# Minibinder designs against a BLUF domain-containing protein

The target is a BLUF domain-containing protein from Comamonas odontotermitis.

Target sequence: MLPPLHCLLYTSQIAPDLDIHQVGQIVKQARELNAIQGITGMLVFDGERFAQYVEGPAEAISPLATKLAVDARHRHFNPLLKQQLAGERRFASWAMGYSDSDMDALDIEALSSMESGRALEYFCTATTAIDSL

Starting binder sequence: MEFFKYFREFFEAKYNEIDFIDKYPSKDSIERLEKIKDELKSADSELKRIVREEIEEHGEKKEYYLRRFDELDLLFFGVLYRAMYLLKKRRAQ

Backbone model:
Amino acid sequence: MLPPLHCLLYTSQIAPDLDIHQVGQIVKQARELNAIQGITGMLVFDGERFAQYVEGPAEAISPLATKLAVDARHRHFNPLLKQQLAGERRFASWAMGYSDSDMDALDIEALSSMESGRALEYFCTATTAIDSL
Amino acid sequence: MEFFKYFREFFEAKYNEIDFIDKYPSKDSIERLEKIKDELKSADSELKRIVREEIEEHGEKKEYYLRRFDELDLLFFGVLYRAMYLLKKRRAQ
Repeated sequence: MLPPLHCLLYTSQIAPDLDIHQVGQIVKQARELNAIQGITGMLVFDGERFAQYVEGPAEAISPLATKLAVDARHRHFNPLLKQQLAGERRFASWAMGYSDSDMDALDIEALSSMESGRALEYFCTATTAIDSL
Repeated sequence: MEFFKYFREFFEAKYNEIDFIDKYPSKDSIERLEKIKDELKSADSELKRIVREEIEEHGEKKEYYLRRFDELDLLFFGVLYRAMYLLKKRRAQ
């Protein structure tokens, strides 16, 4: 019997002293570790906030959630959803994206106050168009 | 090949321009940062197009091109983050 997949959706505020090298390290570390641990999903930033959805084995998702809750690179960690994944993965890999006000893209501020089921569908729909290699 | 150096230098130059605007703000700062943000997005799109073409033409070098792209992608996101952060900060004032 294969272990069930779990998922986590959260928003947070980017730490005000975060520089470009720290953003690069977040992306690099996430790509490397998530590939090894079978975590897929997407991290999005809008210049003030992060929003991230991740999915994978429970033994990978639970420790990640704990690490994110105390990560100094952001503040006000706001978990919107953490549960067993119903159905198949929504993402083929883990990627990073951005949300810009001049595009019809993810509104992270609005997301942060949504009910969890609605938040998940909004996130997945809004991130469909983000181009990644 | 040559294009990796070109884009690295482009992103670094945009970072330096952003840093200058942050240190010496003016009435045009928002407009200049918006332009830089648009230039960064355009450069990223062009870089992705070129990398895809190189992989298609030189499939045996796919892993090399993706690795070099990842290095630039880290730099791109960092520089873009900085531009977006400053735009949000100044518009809130």

All structures and binding effects described here are computed predictions, not measurements.

## 1. Y15F and Y81F

According to the structural model, Y15F and Y81F together increase binding over the starting design. Each replacement removes a hydroxyl. In binder helix 1, Y15 touches target I20, whereas F15 has no lasting contact. In helix 3, Y81 lies against target I14, L18, V23 and F45 and hydrogen-bonds to the L18 backbone; F81 rests against V27 and F45 instead. A fully nonpolar ring may suit this hydrophobic patch, but neither replacement can be credited alone. Both carry forward in the running best.

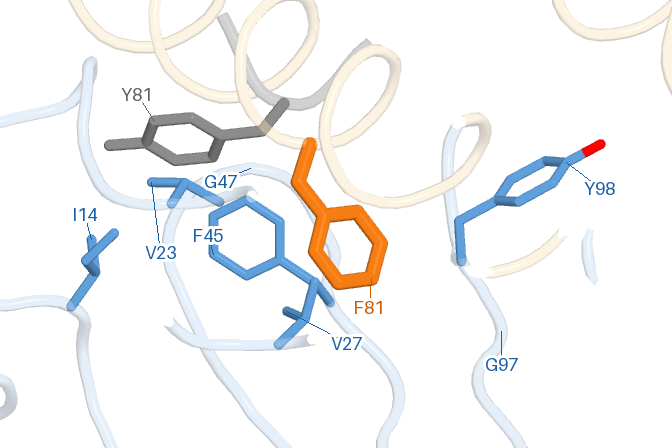
Y81F near target I14, V23, V27 and F45, with the old side chain gray, the new one orange and target residues blue. Throughout, dashed lines are the polar contacts of just the one model drawn; the text counts only contacts that most of the models share.

## 2. Y85K

Predicted affinity with Y85K shows a steep decline from the running best. Y85, in binder helix 3, covers target I14 and F45. Lysine gives up those contacts and makes a hydrogen bond to the backbone of target P16. That bond is probably poor compensation for removing an aromatic ring from a hydrophobic surface and bringing a charge close to it. Y85 stays.

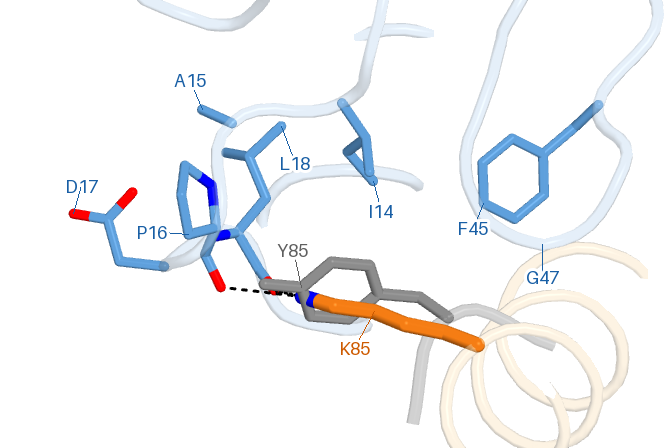
Y85K beside target I14, P16 and F45.

## 3. F77H

Under F77H, modelled binding to the target is essentially unaffected. F77, in binder helix 3, lies over M96 and G97 of a target strand. Histidine keeps the M96 contact, reaches V27 and Y98, and hydrogen-bonds to Y98, while binder K41 slips away from target Y98 and D100. The gains and losses seem to balance, so a smaller, more polar ring is tolerated. F77 is kept.

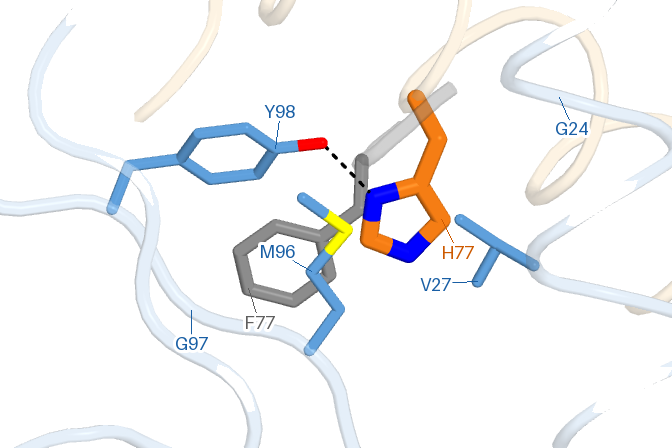
F77H with target V27, M96, G97 and Y98.

## 4. L74I and L80Q

Our model estimates that L74I with L80Q diminishes binding. Both sit in binder helix 3. L74 spans V27, K28 and R31 on a target helix, whereas isoleucine, which branches nearer the backbone, misses V27. Q80 still touches target Y98, as L80 does, but presents a polar amide to the ring. Either the lost reach or the added polarity could be responsible. Neither replacement is kept.

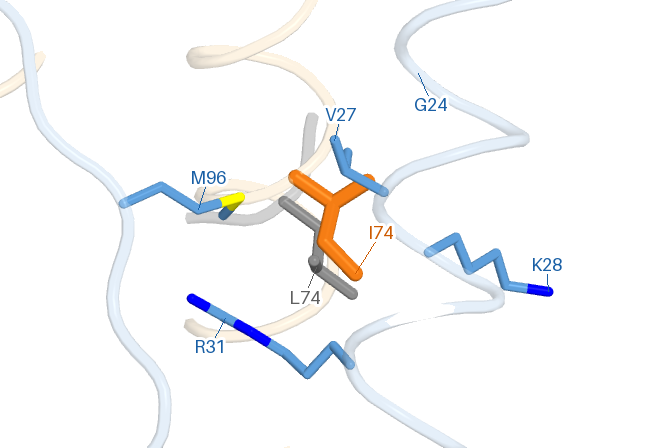
L74I facing target V27, K28 and R31.

## 5. F77Y

Carrying F77Y, the binder forms a predicted interaction that roughly matches that of the running best. Tyrosine preserves the phenylalanine's contacts with target M96 and G97 and adds a hydrogen bond to the M96 backbone. The bond brings no clear benefit, perhaps because both partners must give up water to form it. F77 remains.

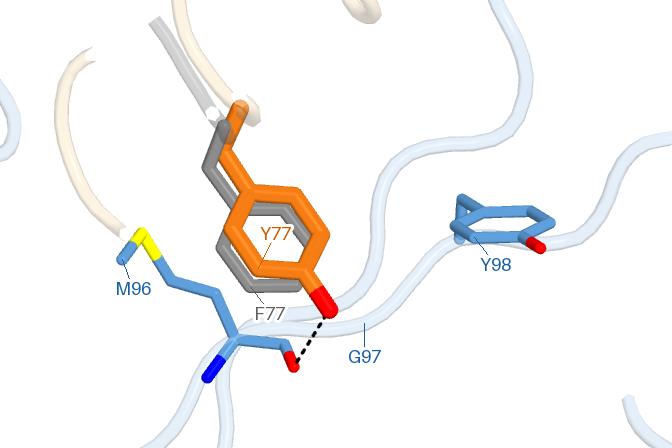
F77Y next to target M96, G97 and Y98.

## 6. F77W

The F77W variant's affinity for the target is estimated to be lower than that of the running best. Tryptophan retains target M96 and G97 and extends to Y98. Elsewhere some contacts form, but binder K41 and M84 no longer rest against target D100, and binder L74 leaves target R31. Since phenylalanine, histidine and tyrosine all fare alike, the larger double ring may be too bulky for its surroundings. It is dropped.

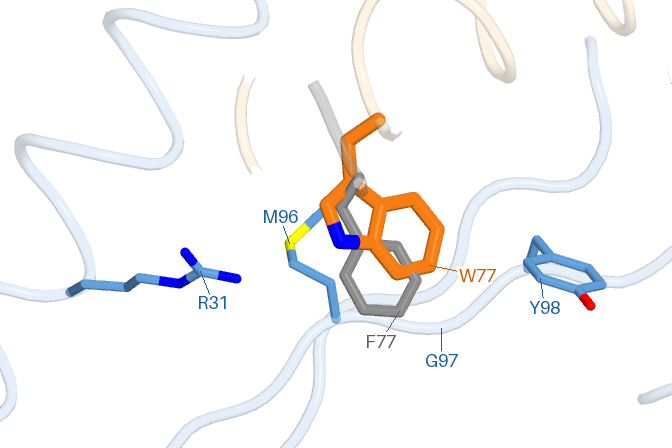
F77W among target R31, M96, G97 and Y98.

## 7. G78V

In the structural model, G78V increases binding to the target. G78, in binder helix 3, only grazes target G24 and V27. Valine settles against both and against K28, and binder D70 gains a backbone hydrogen bond with target R31. With glycines facing each other, the two helices probably leave a gap that a small hydrophobic side chain can fill. V78 joins the running best.

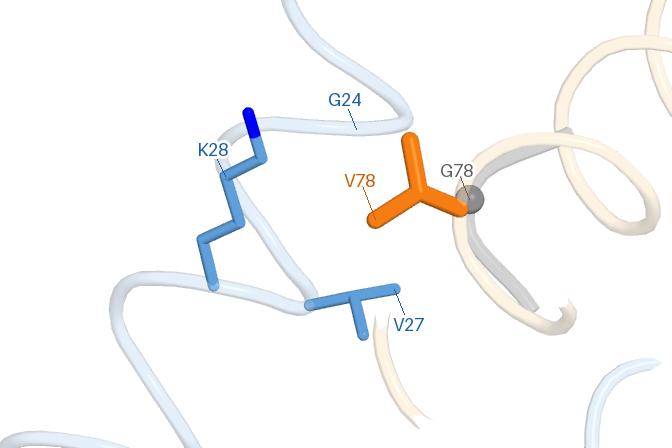
G78V opposite target G24, V27 and K28.

## 8. L74E

The affinity prediction for L74E is a sharp decline from the running best. Like leucine, glutamate touches target V27 and K28, and it turns the nonpolar contact with R31 into a salt bridge. Binder D70, however, loses its backbone hydrogen bond with R31. The likely cost is shedding water from a carboxylate next to V27: despite their positive tips, K28 and R31 seem to offer this position mainly their hydrocarbon stems. L74 stays.

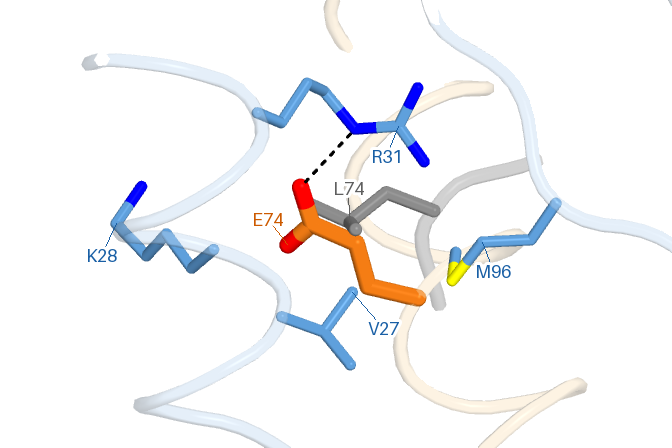
L74E alongside target V27, K28 and R31.

## 9. R82Q

With R82Q, binding to the target is predicted to be better. R82, in binder helix 3, leans on target I20 and V23. Glutamine contacts I20, H21 and G24 and hydrogen-bonds to the G24 backbone. Binder helix 1 also engages target H21, through an F15 contact and a D19 hydrogen bond, and binder Y85 reaches target I20. The shorter, neutral side chain may let the binder sit more snugly around this end of the target helix. Q82 is carried forward.

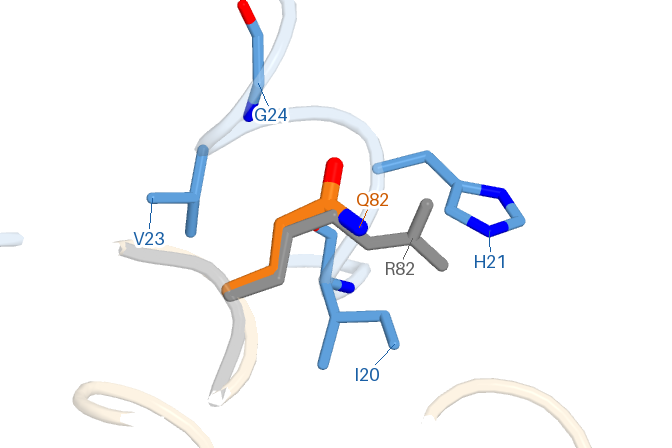
R82Q near target I20, H21, V23 and G24.

## 10. R52K

Our model estimates that R52K does not appreciably change binding. R52, in binder helix 2, forms a salt bridge with D131 and touches L133 at the target's C-terminus. Lysine keeps the L133 contact but loses the bridge, which suggests that this ion pair contributes little. The running best retains R52.

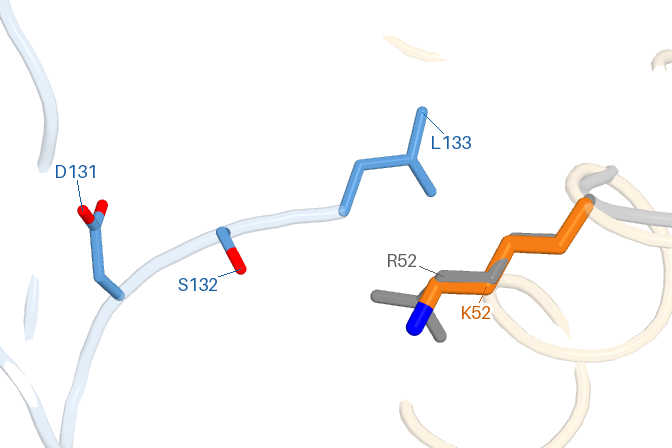
R52K by target D131, S132 and L133.

## 11. F15Y

With F15Y, the binder's modelled interaction with the target about equals that of the running best. Restoring the starting tyrosine in helix 1 keeps the ring against target H21 and adds a hydrogen bond to it, while binder Q82 loses touch with H21. The hydroxyl appears to make little net difference in this setting. F15 is kept.

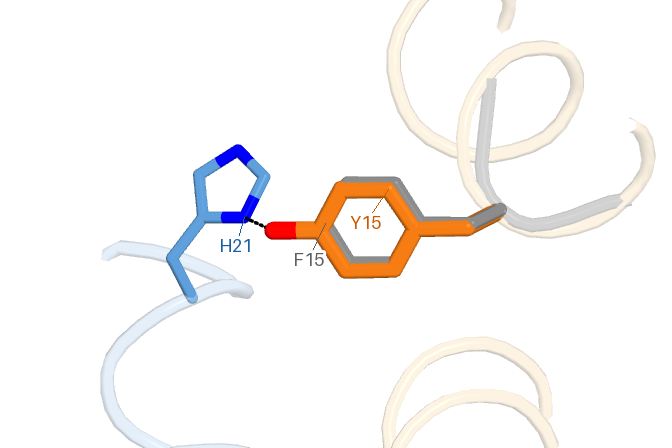
F15Y beside target H21.

## 12. Q82L and M84S

The affinity of the variant with Q82L and M84S is estimated to be far lower than that of the running best. In binder helix 3, L82 keeps only target I20, losing H21, G24 and the backbone hydrogen bond. M84 stretches across target F45, D46, G47, Y98 and D100, whereas the short serine reaches only Y98. Uncovering so much surface is a plausible cause, though the effects of the two replacements cannot be separated. Both are discarded.

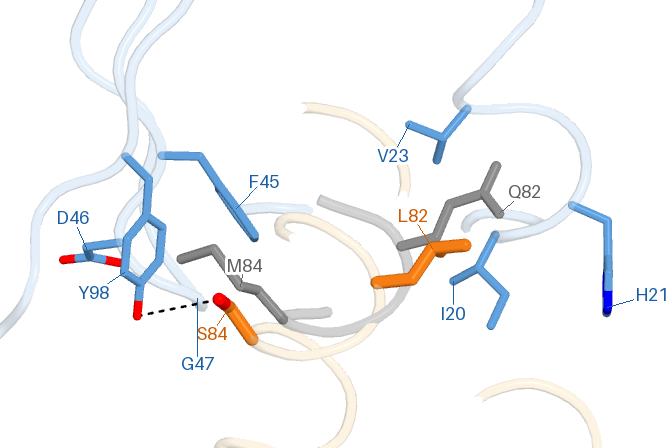
Q82L and M84S with target I20, H21, F45, D46, G47 and Y98.

## 13. L74F

According to the structural model, L74F leaves binding about where it was. Phenylalanine covers target V27, K28 and R31, as leucine does, and also reaches M96. In exchange, binder V78 loses target V27, and binder D70 loses its backbone hydrogen bond with R31. Taken with the glutamate result, this suggests that nonpolar character matters here and that extra size adds little. L74 remains.

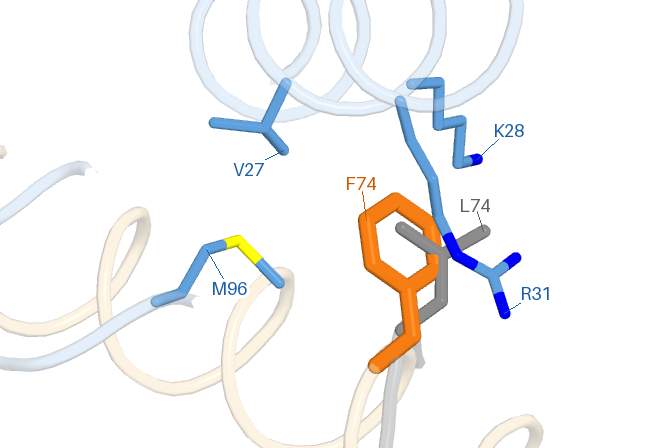
L74F against target V27, K28, R31 and M96.

## 14. F15H

Computed affinity with F15H shows no real departure from the running best. Binder F15 rests against target H21, while histidine merely brushes it. With phenylalanine, tyrosine and histidine performing alike, this helix 1 position looks peripheral to the interface. F15 stays.

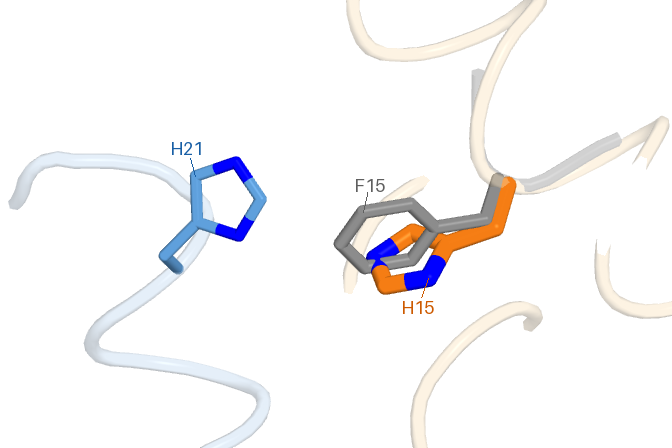
F15H near target H21.

## 15. D70E

Under D70E, predicted binding is practically unchanged. D70, in binder helix 3, has both a salt bridge and a backbone hydrogen bond with target R31. The longer glutamate keeps the hydrogen bond but not the bridge, so this ion pair also seems dispensable, perhaps because water competes for both charges. D70 is retained.

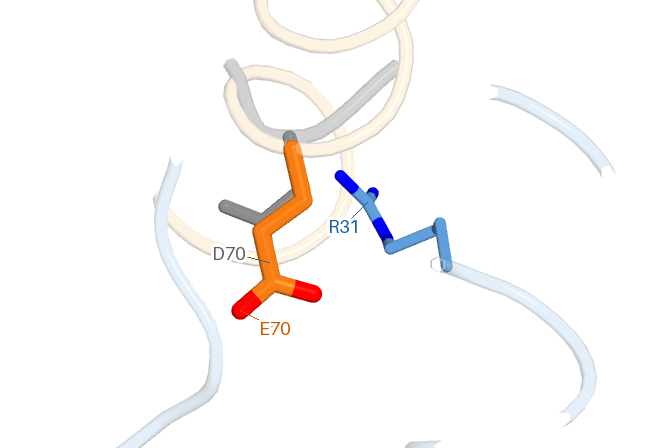
D70E facing target R31.

## 16. D73E

Our model estimates that D73E makes little difference to binding. In the running best, D73 of binder helix 3 only skims target R31 and M96, and glutamate finds no persistent partner. There is apparently little to lose here, and the extra length gains nothing. D73 stays.

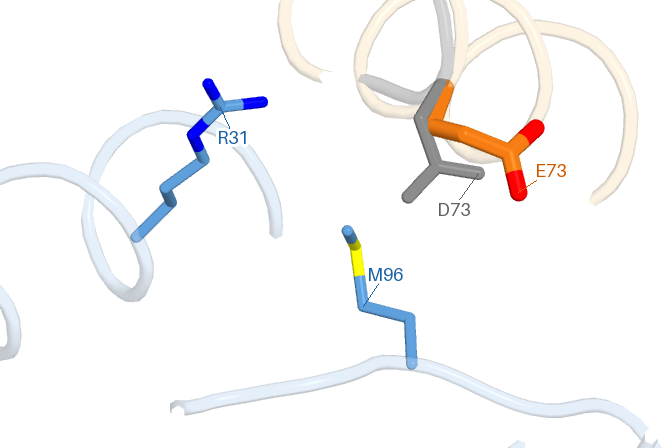
D73E near target R31 and M96.

## 17. F81Y and Q82M

Carrying F81Y and Q82M, the binder is predicted to hold the target about as well as the running best does. F81 touches target V27, F45 and G97. Tyrosine keeps V27 and F45, adds F50, and hydrogen-bonds to the backbones of L43 and G97. Next to it, M82 retains only target I20, giving up glutamine's H21 and G24 contacts and its hydrogen bond. A gain at one position may offset a loss at the other, or both may be neutral. Neither is adopted.

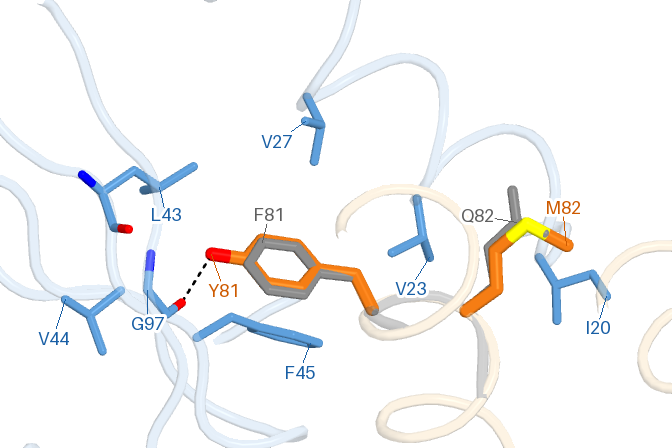
F81Y and Q82M among target I20, V27, L43, F45 and G97.

## 18. R52G and F81K

With R52G and F81K, affinity is estimated to be much lower than that of the running best. The binder also adopts a different pose. In helix 2, glycine loses the arginine's contacts with target D131 and L133. In helix 3, K81 still touches target F45 but leaves V27 and G97, turning toward D46, the S99 backbone and a salt bridge with D104. A charge is probably ill suited to the hydrophobic site that F81 fills, although glycine may also loosen helix 2, and neither replacement is tested alone. Both are dropped.

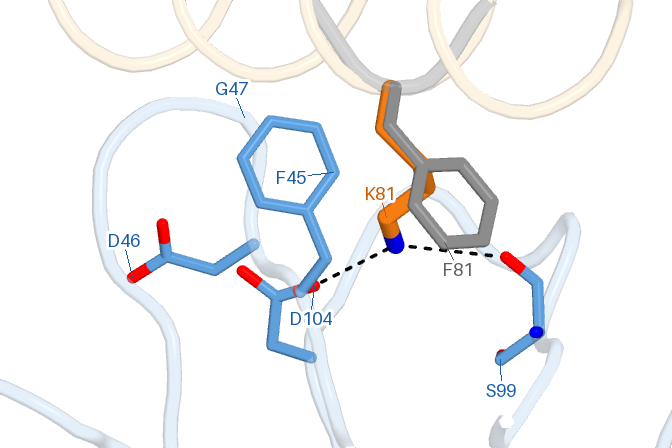
F81K, with the old binder laid onto the new pose, near target F45, D46, S99 and D104.

## The best design and what the predictions favor

The best design overall is design 9, which carries Y15F, G78V, Y81F and R82Q. Its predicted binding is far better than that of the starting design, and its interface is modelled with confidence.

Final binder sequence: MEFFKYFREFFEAKFNEIDFIDKYPSKDSIERLEKIKDELKSADSELKRIVREEIEEHGEKKEYYLRRFDELDLLFFVVLFQAMYLLKKRRAQ

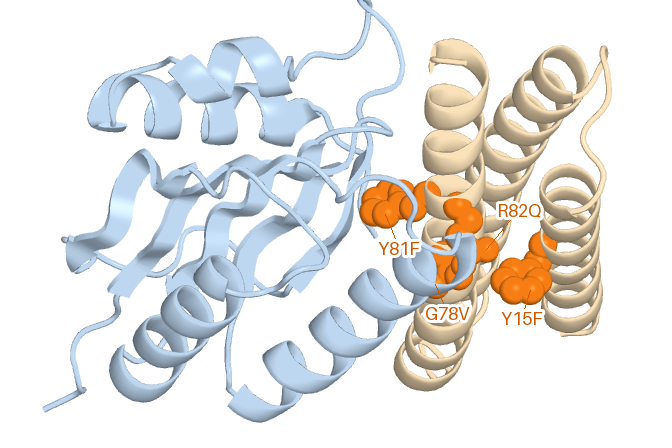
The final complex, with the target pale blue, the binder pale orange and the side chains that differ from the start as orange spheres.

The predictions favor a largely hydrophobic face on binder helix 3, laid across the target helix from I20 to R31 and the strands bearing F45 and M96 to Y98. Along the target helix, they favor leucine or phenylalanine at binder position 74, valine over glycine at 78, and glutamine over arginine at 82, where it can bond to the target's G24 backbone.

Toward the strands, binder position 77 accepts a single aromatic ring, whether phenylalanine, tyrosine or histidine. Position 85 favors tyrosine, which in the final model covers target I14, L18, I20, V23 and F45 and bonds to the backbone of the adjoining loop. An aromatic ring at 81, leucine at 80 and methionine at 84 also look worth keeping, though that evidence comes only from paired replacements.

Binder positions 15, 52, 70 and 73 tolerate conservative changes with little predicted effect. The predictions argue against glutamate at 74, lysine at 85, tryptophan at 77 and probably lysine at 81. On this target, a new hydrogen bond or salt bridge is not expected to repay the loss of a well-fitted hydrophobic side chain.